Target, the flagellar assembly factor FliW from Bacillales: MNIETKYQGTINIHTENILTFSQGIPAFEDEKQFILLPFDEGTPFFVLQSIKSVNVAFIMMNPFEVVPNYEVKLPDATIEQLEIEKQEDVATFVVLTVKDPFEETTANLQGPIIINANKKKGKQLLLSDTDYQTKHQIFKQAAVTAKEGK

Starting design, an 86-residue minibinder: DLVTVEVLDGGNIFKITIAESIYYLKLKRYKDYADIVLETGEGEVLFRFRYDRSKVSEKTLRELHEKHLRAFMKLMAIVKIAKANQ

Predicted structure:
């Protein structure tokens, strides 16, 4: 099917790749269906695009690129809601707020997006009892984890 | 049109110009590793990807350098478009 996207124009998607967010996302609770789009393969940047609403899209990244020891403890309710059966089911992302100047760009480390890629289900999880910030400046890191070729 | 790129140092440096801001995306090679580094025009390191040269080919390093260029250009353009619409 063809959809309109906020940042990538009109694209053709396979309906089996549509993710269900049964509770939507905070402030966007009526948005139940999304597609995960890479900006470019081999980079940590993605867009979570609403199927229904062209202007509802979240720029995201792999949090381990900016916080190598980033940890998410999934509550049992989240494991059940997303039908997570093994660690390999879980993909974790953090929403970016891109700033001008670009170096002031932040990531919401307190509210990761958790996706079960096999079951095509996702939610935004609010972490508690952590020091993670909702507006973590991603360019204040001195080093990024070394990357190996796949 | 808001973002331009100049290729420098035989393709090892991309100079990214966005309005009045300048950034450099550099591919730096060392004995055992290589870095893809985003810097401000003043040389402040913003982001660094480090690759083990024994596991990543020269061809793959250059491809990753270009992929990171495209990703950063897209991100930088988003802000300029949003600001122009205010």
């Amino acid at each position: 099917m063809n959809i309109e996207t906020k940042y990538q124009g009109t694209i053709n998607i396979h309906t089996e790749n549509i993710l269900t967010f049964s509770q939507g996302i905070p402030a966007f609770e009526d948005e139940k269906q999304f597609i995960l789009l890479p900006f470019d393969e081999g980079t940590p940047f993605f867009v979570l695009q609403s199927i229904k609403s062209v202007n509802v899209a979240f720029i995201m990244m792999n949090p381990f690129e900016v916080v190598p020891n980033y940890e998410v403890k999934l509550p049992d309710a989240t494991i059940e809601q997303l039908e997570i059966e093994k660690q390999e089911d879980v993909a974790t992302f953090v929403v970016l707020t891109v700033k001008d100047p670009f170096e002031e760009t932040t990531a919401n480390l307190q509210g990761p997006i958790i996706i079960n890629a096999n079951k095509k289900k996702g939610k935004q999880l609010l972490l508690s009892d952590t020091d993670y910030q909702t507006k973590h400046q991603i360019f204040k890191q001195a080093a990024v984890t070394a990357k190996e070729g796949k | 049109d808001l973002v331009t790129v100049e290729v420098l140092d035989g393709g090892n440096i991309f100079k990214i110009t966005i309005a009045e801001s300048i950034y450099y995306l550099k591919l730096k090679r060392y004995k055992d590793y290589a870095d893809i580094v985003l810097e401000t025009g003043e040389g402040e390191v913003l982001f660094r990807f480090r690759y083990d040269r024994s596991k990543v080919s020269e061809k793959t390093l250059r491809e990753l350098h270009e992929k990171h260029l495209r990703a950063f250009m897209k991100l930088m353009a988003i802000v300029k478009i949003a600001k122009a619409n205010q």

The site on FliW comprised a hydrophobic surface, including Phe39, Phe45, Ile59, Val98 and Phe102, bordered by a loop running from Asp40 to Pro44 and by the acidic residues Asp100 and Glu103. The binder met it mainly through helix 1 and strand 5, with further contacts from strands 3 and 4. Nothing was measured experimentally: all structures and effects on binding were model predictions. Each mutant was compared with the baseline, the best design up to that point, which was initially the starting design.

## Mutant 1: I78K

I78K put lysine in place of a helix 1 isoleucine that rested against target Tyr7 and Ile59. The mutant ranked worse and was set aside. The model could not place it reliably on FliW, but a charged group was probably a poor replacement for a branched hydrocarbon beside these largely nonpolar residues.

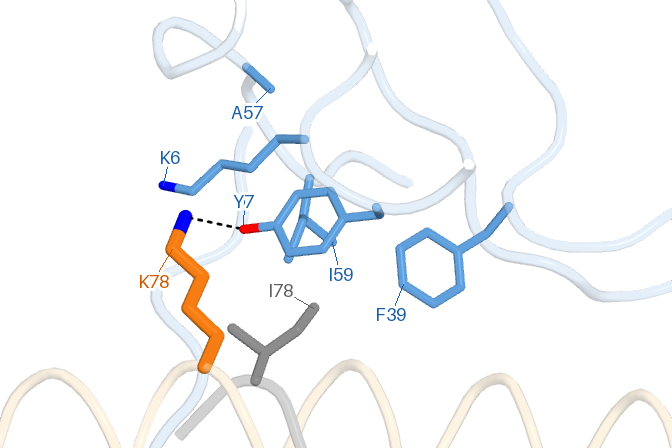
I78K near target Tyr7, Phe39 and Ile59, with the old side chain in gray, the new one in orange and target residues in blue. Throughout, dashed lines are the polar contacts of just the one model drawn; the description keeps to bonds found in a majority of the models.

## Mutant 2: M76R

Binder Met76, also in helix 1, lay against target Phe102 and was changed to arginine. Predicted binding was greatly reduced, and the baseline was kept. No dependable bound structure emerged. Methionine can mold itself to an aromatic ring, whereas arginine may have been too costly to strip of water there.

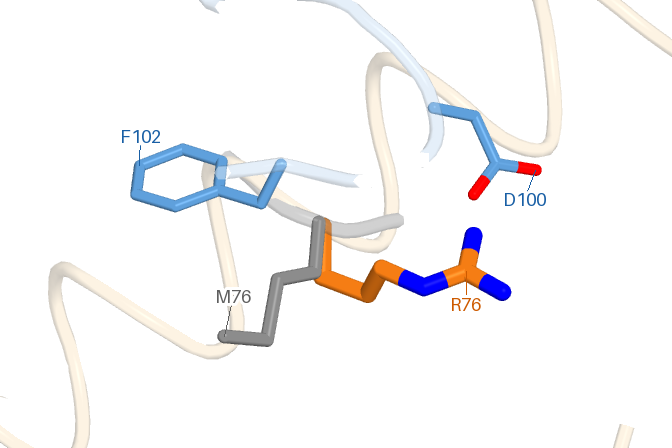
M76R beside target Asp100 and Phe102.

## Mutant 3: R48A

R48A shortened a strand 5 arginine that had no consistent contact with the target. Predicted binding was essentially unchanged, and the substitution was not carried forward. The alanine only grazed target Val144 and Thr145. Elsewhere, binder Lys67 gained a hydrogen bond to the backbone of target Glu41, while target Asp40 gained packing from binder Arg70 and a salt bridge from binder Lys74. These additions brought no net benefit, and the original arginine appeared dispensable.

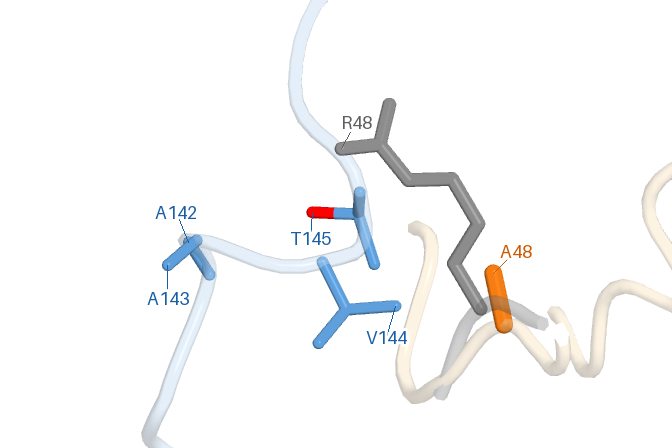
R48A with target residues Ala142 to Thr145.

## Mutant 4: L38R

In strand 4, L38R replaced a leucine that contacted target Phe102. This mutant underperformed the baseline in silico and was dropped. Its position on the target was uncertain; the long, charged arginine presumably could not reproduce the close nonpolar fit of leucine against the ring.

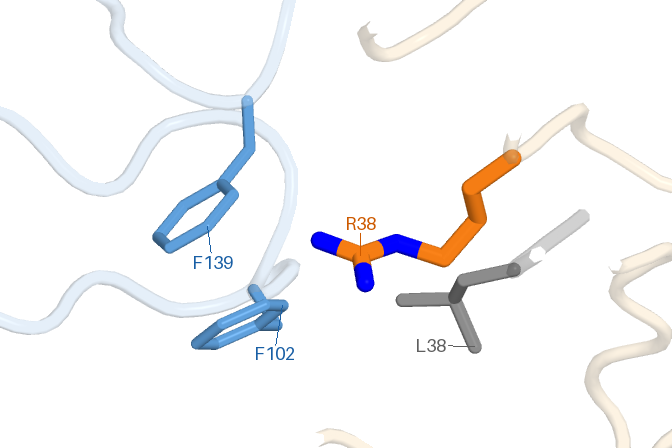
L38R near target Phe102 and Phe139.

## Mutant 5: A71P

A71P introduced proline into helix 1, where alanine had sat against target Thr43. By the model, the mutant was far less likely to bind, so alanine stayed. No trustworthy contacts could be assigned. Proline lacks the amide hydrogen needed for helical hydrogen bonding, and its ring may have both distorted the helix and crowded a close approach to FliW.

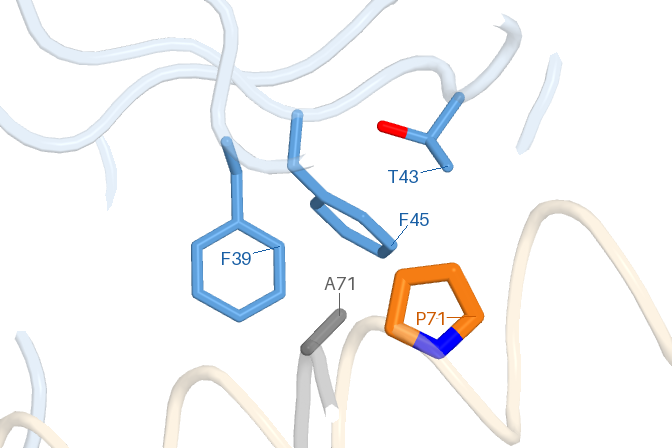
A71P among target Phe39, Thr43 and Phe45.

## Mutant 6: R50W

Binder Arg50, a strand 5 residue without a stable target partner, was exchanged for tryptophan. The mutant ranked worse and was not retained. The model settled on no clear binding arrangement, and the baseline contacts did not explain the loss.

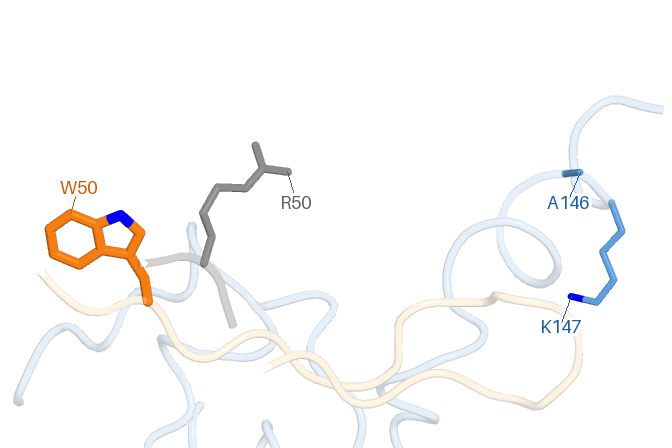
R50W with target Ala146 and Lys147.

## Mutant 7: A71K

A71K placed lysine at the helix 1 alanine adjoining target Thr43. Predicted binding was reduced, leaving the baseline in place. Although the complex was too uncertain to interpret, lysine is well tolerated in helices, so this result and that of proline together suggested limited room at this position.

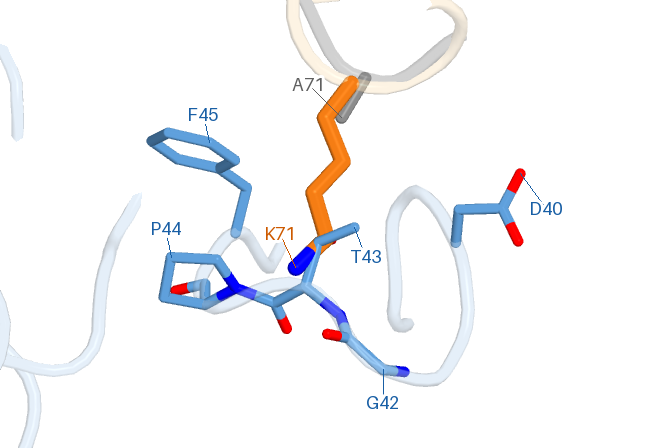
A71K laid onto the baseline's pose, with target Asp40, Gly42, Thr43, Pro44 and Phe45.

## Mutant 8: K55R

K55R swapped one basic residue for another in a binder loop, at a position with no persistent target contact. The mutant ranked about level with the baseline and was not adopted. Arginine found no lasting partner either, as might be expected of a conservative substitution outside the interface.

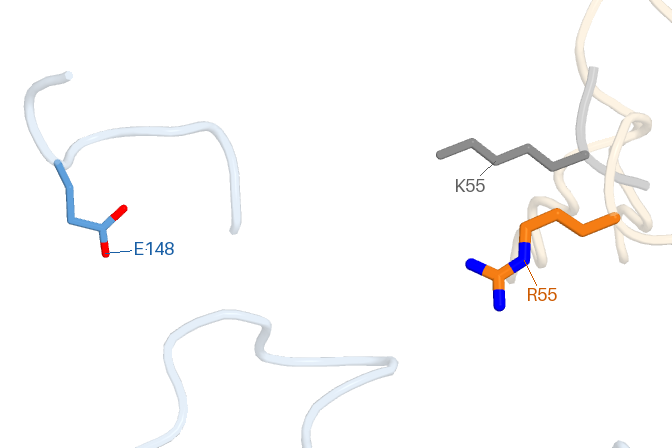
K55R with target Glu148.

## Mutant 9: K74I

Lys74 in binder helix 1 lay along target Phe39 and hydrogen-bonded to its backbone. Replacing it with isoleucine reduced predicted binding, and lysine was kept. The new contacts could not be determined. Isoleucine offers nonpolar surface but has neither the reach nor the amino group of lysine, so loss of the hydrogen bond was a plausible cause.

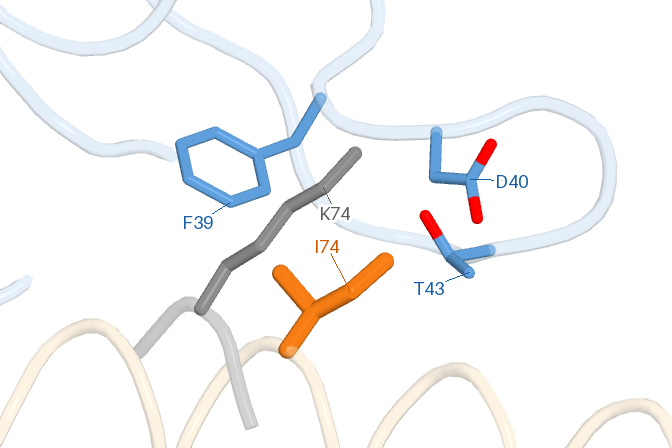
K74I near target Phe39, Asp40 and Thr43.

## Mutant 10: L75R

L75R altered a helix 1 leucine nestled among target Phe39, Phe45 and Phe102. The model judged the mutant less likely to bind, and it was discarded. No reliable placement was obtained. This aromatic pocket probably suited neither the charge nor the length of arginine.

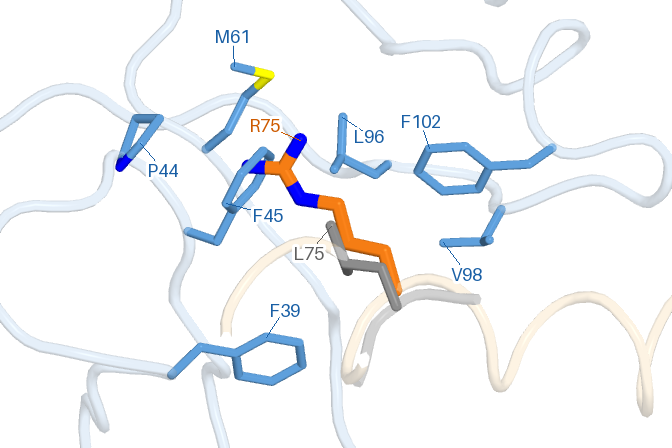
L75R laid onto the baseline's pose, with target Phe39, Phe45, Met61, Val98 and Phe102.

## Mutant 11: L38I

L38I converted the strand 4 leucine touching target Phe102 to its isomer. The mutant ranked worse, and the baseline stood. Its bound geometry remained unresolved. Since both isoleucine and arginine fell short, hydrophobicity alone seemed insufficient here; branching nearer the backbone may have spoiled the fit to the ring.

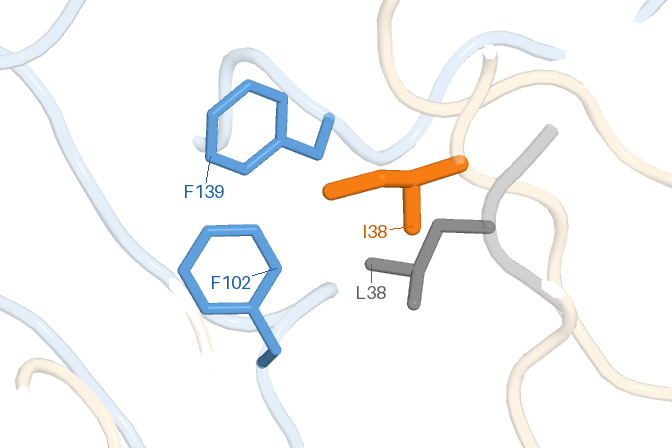
L38I beside target Phe102 and Phe139.

## Mutant 12: K67L

Binder Lys67, in helix 1, leaned on target Asp40 and was replaced by leucine. The mutant underperformed in silico and was not kept. The model gave no well-defined complex, but a purely nonpolar side chain was probably ill suited to an acidic loop rich in hydrogen-bonding groups.

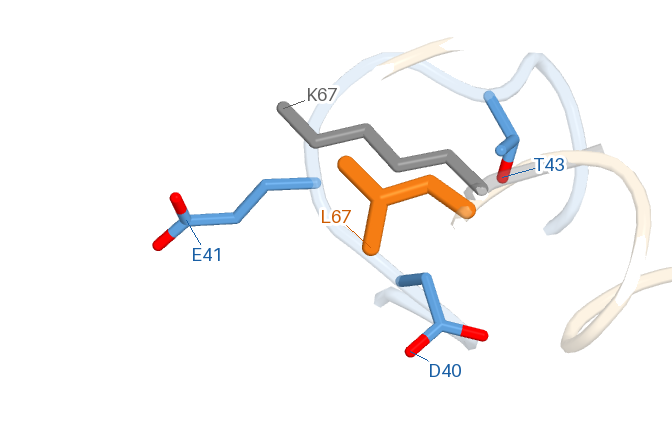
K67L near target Asp40, Glu41 and Thr43.

## Mutant 13: V79G

V79G removed a helix 1 side chain that pressed against target Val98, Lys99 and Asp100. Predicted binding was greatly improved, and the mutant became the baseline. Glycine only brushed the same residues. Target Asp40 gained a salt bridge with binder Lys74, while losing its salt bridge with binder Arg70 and its contact with binder Lys67. Glycine usually destabilizes helices, so the gain suggested that valine had crowded the target loop and that its removal let the helix seat better.

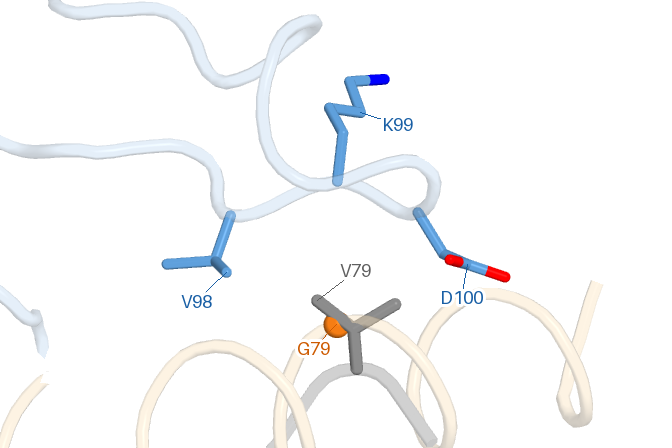
V79G facing target Val98, Lys99 and Asp100.

## Mutant 14: L75W

In the V79G baseline, binder Leu75 contacted target Phe39, Phe45, Ile59 and Phe102. With tryptophan in its place, the design ranked far worse, and leucine was retained. The mutant could not be positioned with any certainty. Its indole ring, although largely hydrophobic, was probably too big for the pocket.

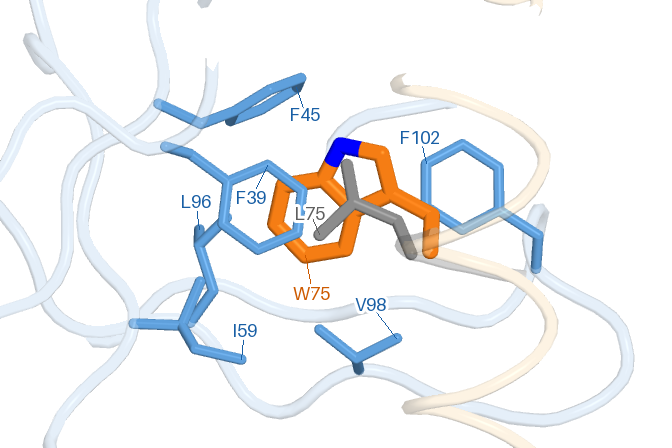
L75W among target Phe39, Phe45, Ile59, Leu96, Val98 and Phe102.

## Mutant 15: T60R

T60R put arginine at a threonine early in helix 1 that had no regular contact with FliW. The mutant outperformed the baseline in silico, and T60R was carried forward with V79G. Arginine made only glancing contact with target Gly42 and Glu148. Binder Arg70 regained its salt bridge to target Asp40, and binder Ala71 lost its packing against target Thr43. Added positive charge near the acidic loop may have helped, although the direct contacts were too slight to establish this.

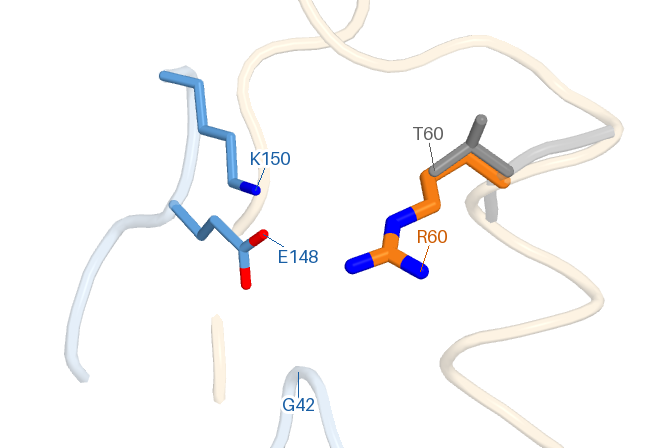
T60R with target Gly42, Glu148 and Lys150.

## Mutant 16: K67N

Binder Lys67, which now rested against target Glu41, was changed to asparagine. By the model, this mutant was more likely to bind, and K67N joined V79G and T60R in the baseline. Asparagine hydrogen-bonded to both the backbone and the side chain of target Glu41, and binder Lys74 recovered its hydrogen bond to the backbone of target Phe39. The short amide apparently matched the polar groups of this loop better than flexible lysine did, making bonds that leucine could not offer.

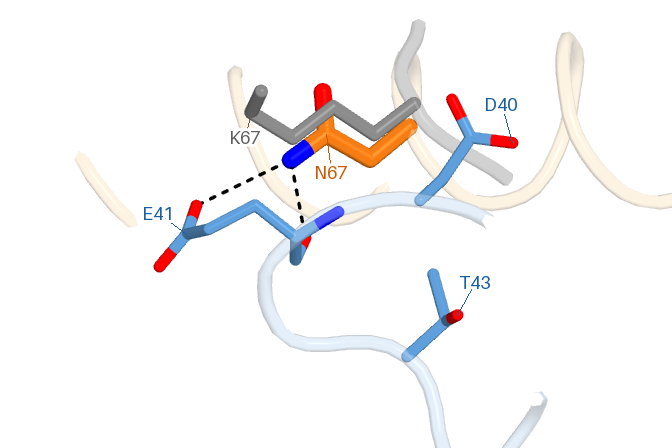
K67N beside target Asp40, Glu41 and Thr43.

## Mutant 17: L75V

L75V shortened the helix 1 leucine, by now surrounded by target Phe39, Phe45, Ile59, Val98 and Phe102. Predicted binding was sharply reduced, and the substitution was rejected. Valine no longer reached target Ile59 but kept the other contacts. Binder Asn67 lost its hydrogen bond to the side chain of target Glu41 and came against target Asp40. Binder Ala71 traded a backbone hydrogen bond to target Asp40 for contact with target Thr43, and binder Phe47 parted from target Pro44. Valine, which also favors helices less, probably underfilled the pocket. Together with the arginine and tryptophan results, this pointed to a need for a nonpolar residue of leucine's size.

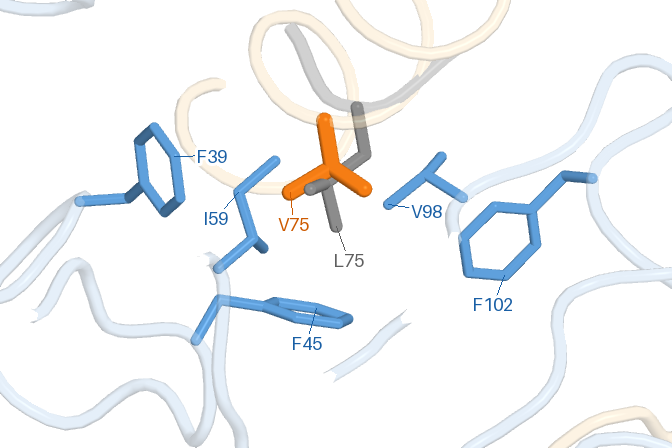
L75V among target Phe39, Phe45, Ile59, Val98 and Phe102.

## Final design and target preferences

The best design carried T60R, K67N and V79G and ranked far better than the starting design. Its interface was predicted with confidence.

Final sequence: DLVTVEVLDGGNIFKITIAESIYYLKLKRYKDYADIVLETGEGEVLFRFRYDRSKVSEKRLRELHENHLRAFMKLMAIGKIAKANQ

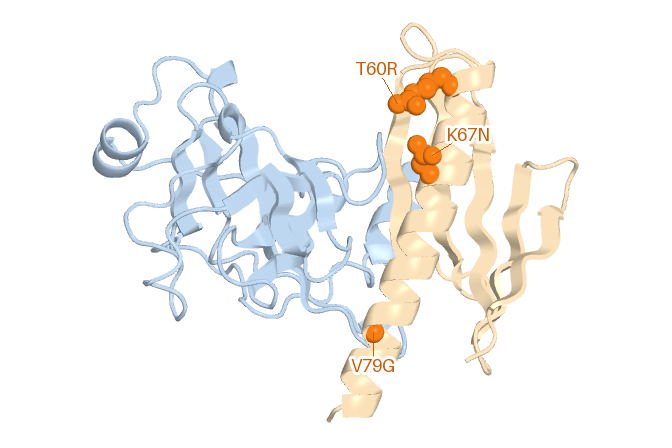
The final complex, with FliW in pale blue, the binder in pale orange and the side chains that differ from the start as orange spheres.

The predictions favored a closely fitted hydrophobic center. Binder Leu75 occupied the pocket formed by target Phe39, Phe45, Ile59, Val98 and Phe102, where smaller, larger and charged replacements all ranked lower. Binder Leu38 and Met76 covered target Phe102, and binder Ile78 met target Tyr7, Phe39 and Ile59. Binder Leu46, Phe47, Phe49 and Phe72 extended this nonpolar surface, although they were not varied.

Along the acidic loop, the model preferred polar and basic partners: binder Asn67 for target Glu41, and binder Lys74 for target Asp40 and the Phe39 backbone. In the final complex, binder Arg60 and Arg70 also formed salt bridges with target Glu41 and Asp40, respectively. Small residues were favored where helix 1 ran close to the target, namely alanine at binder position 71 and glycine at 79.

On these predictions, a binder for this site should avoid charge at positions 38, 75, 76 and 78, changes to leucine's shape at 38 and 75, and nonpolar side chains at 67 and 74. Proline or a long side chain at 71, valine's bulk at 79 and, for unclear reasons, tryptophan at 50 were also disfavored.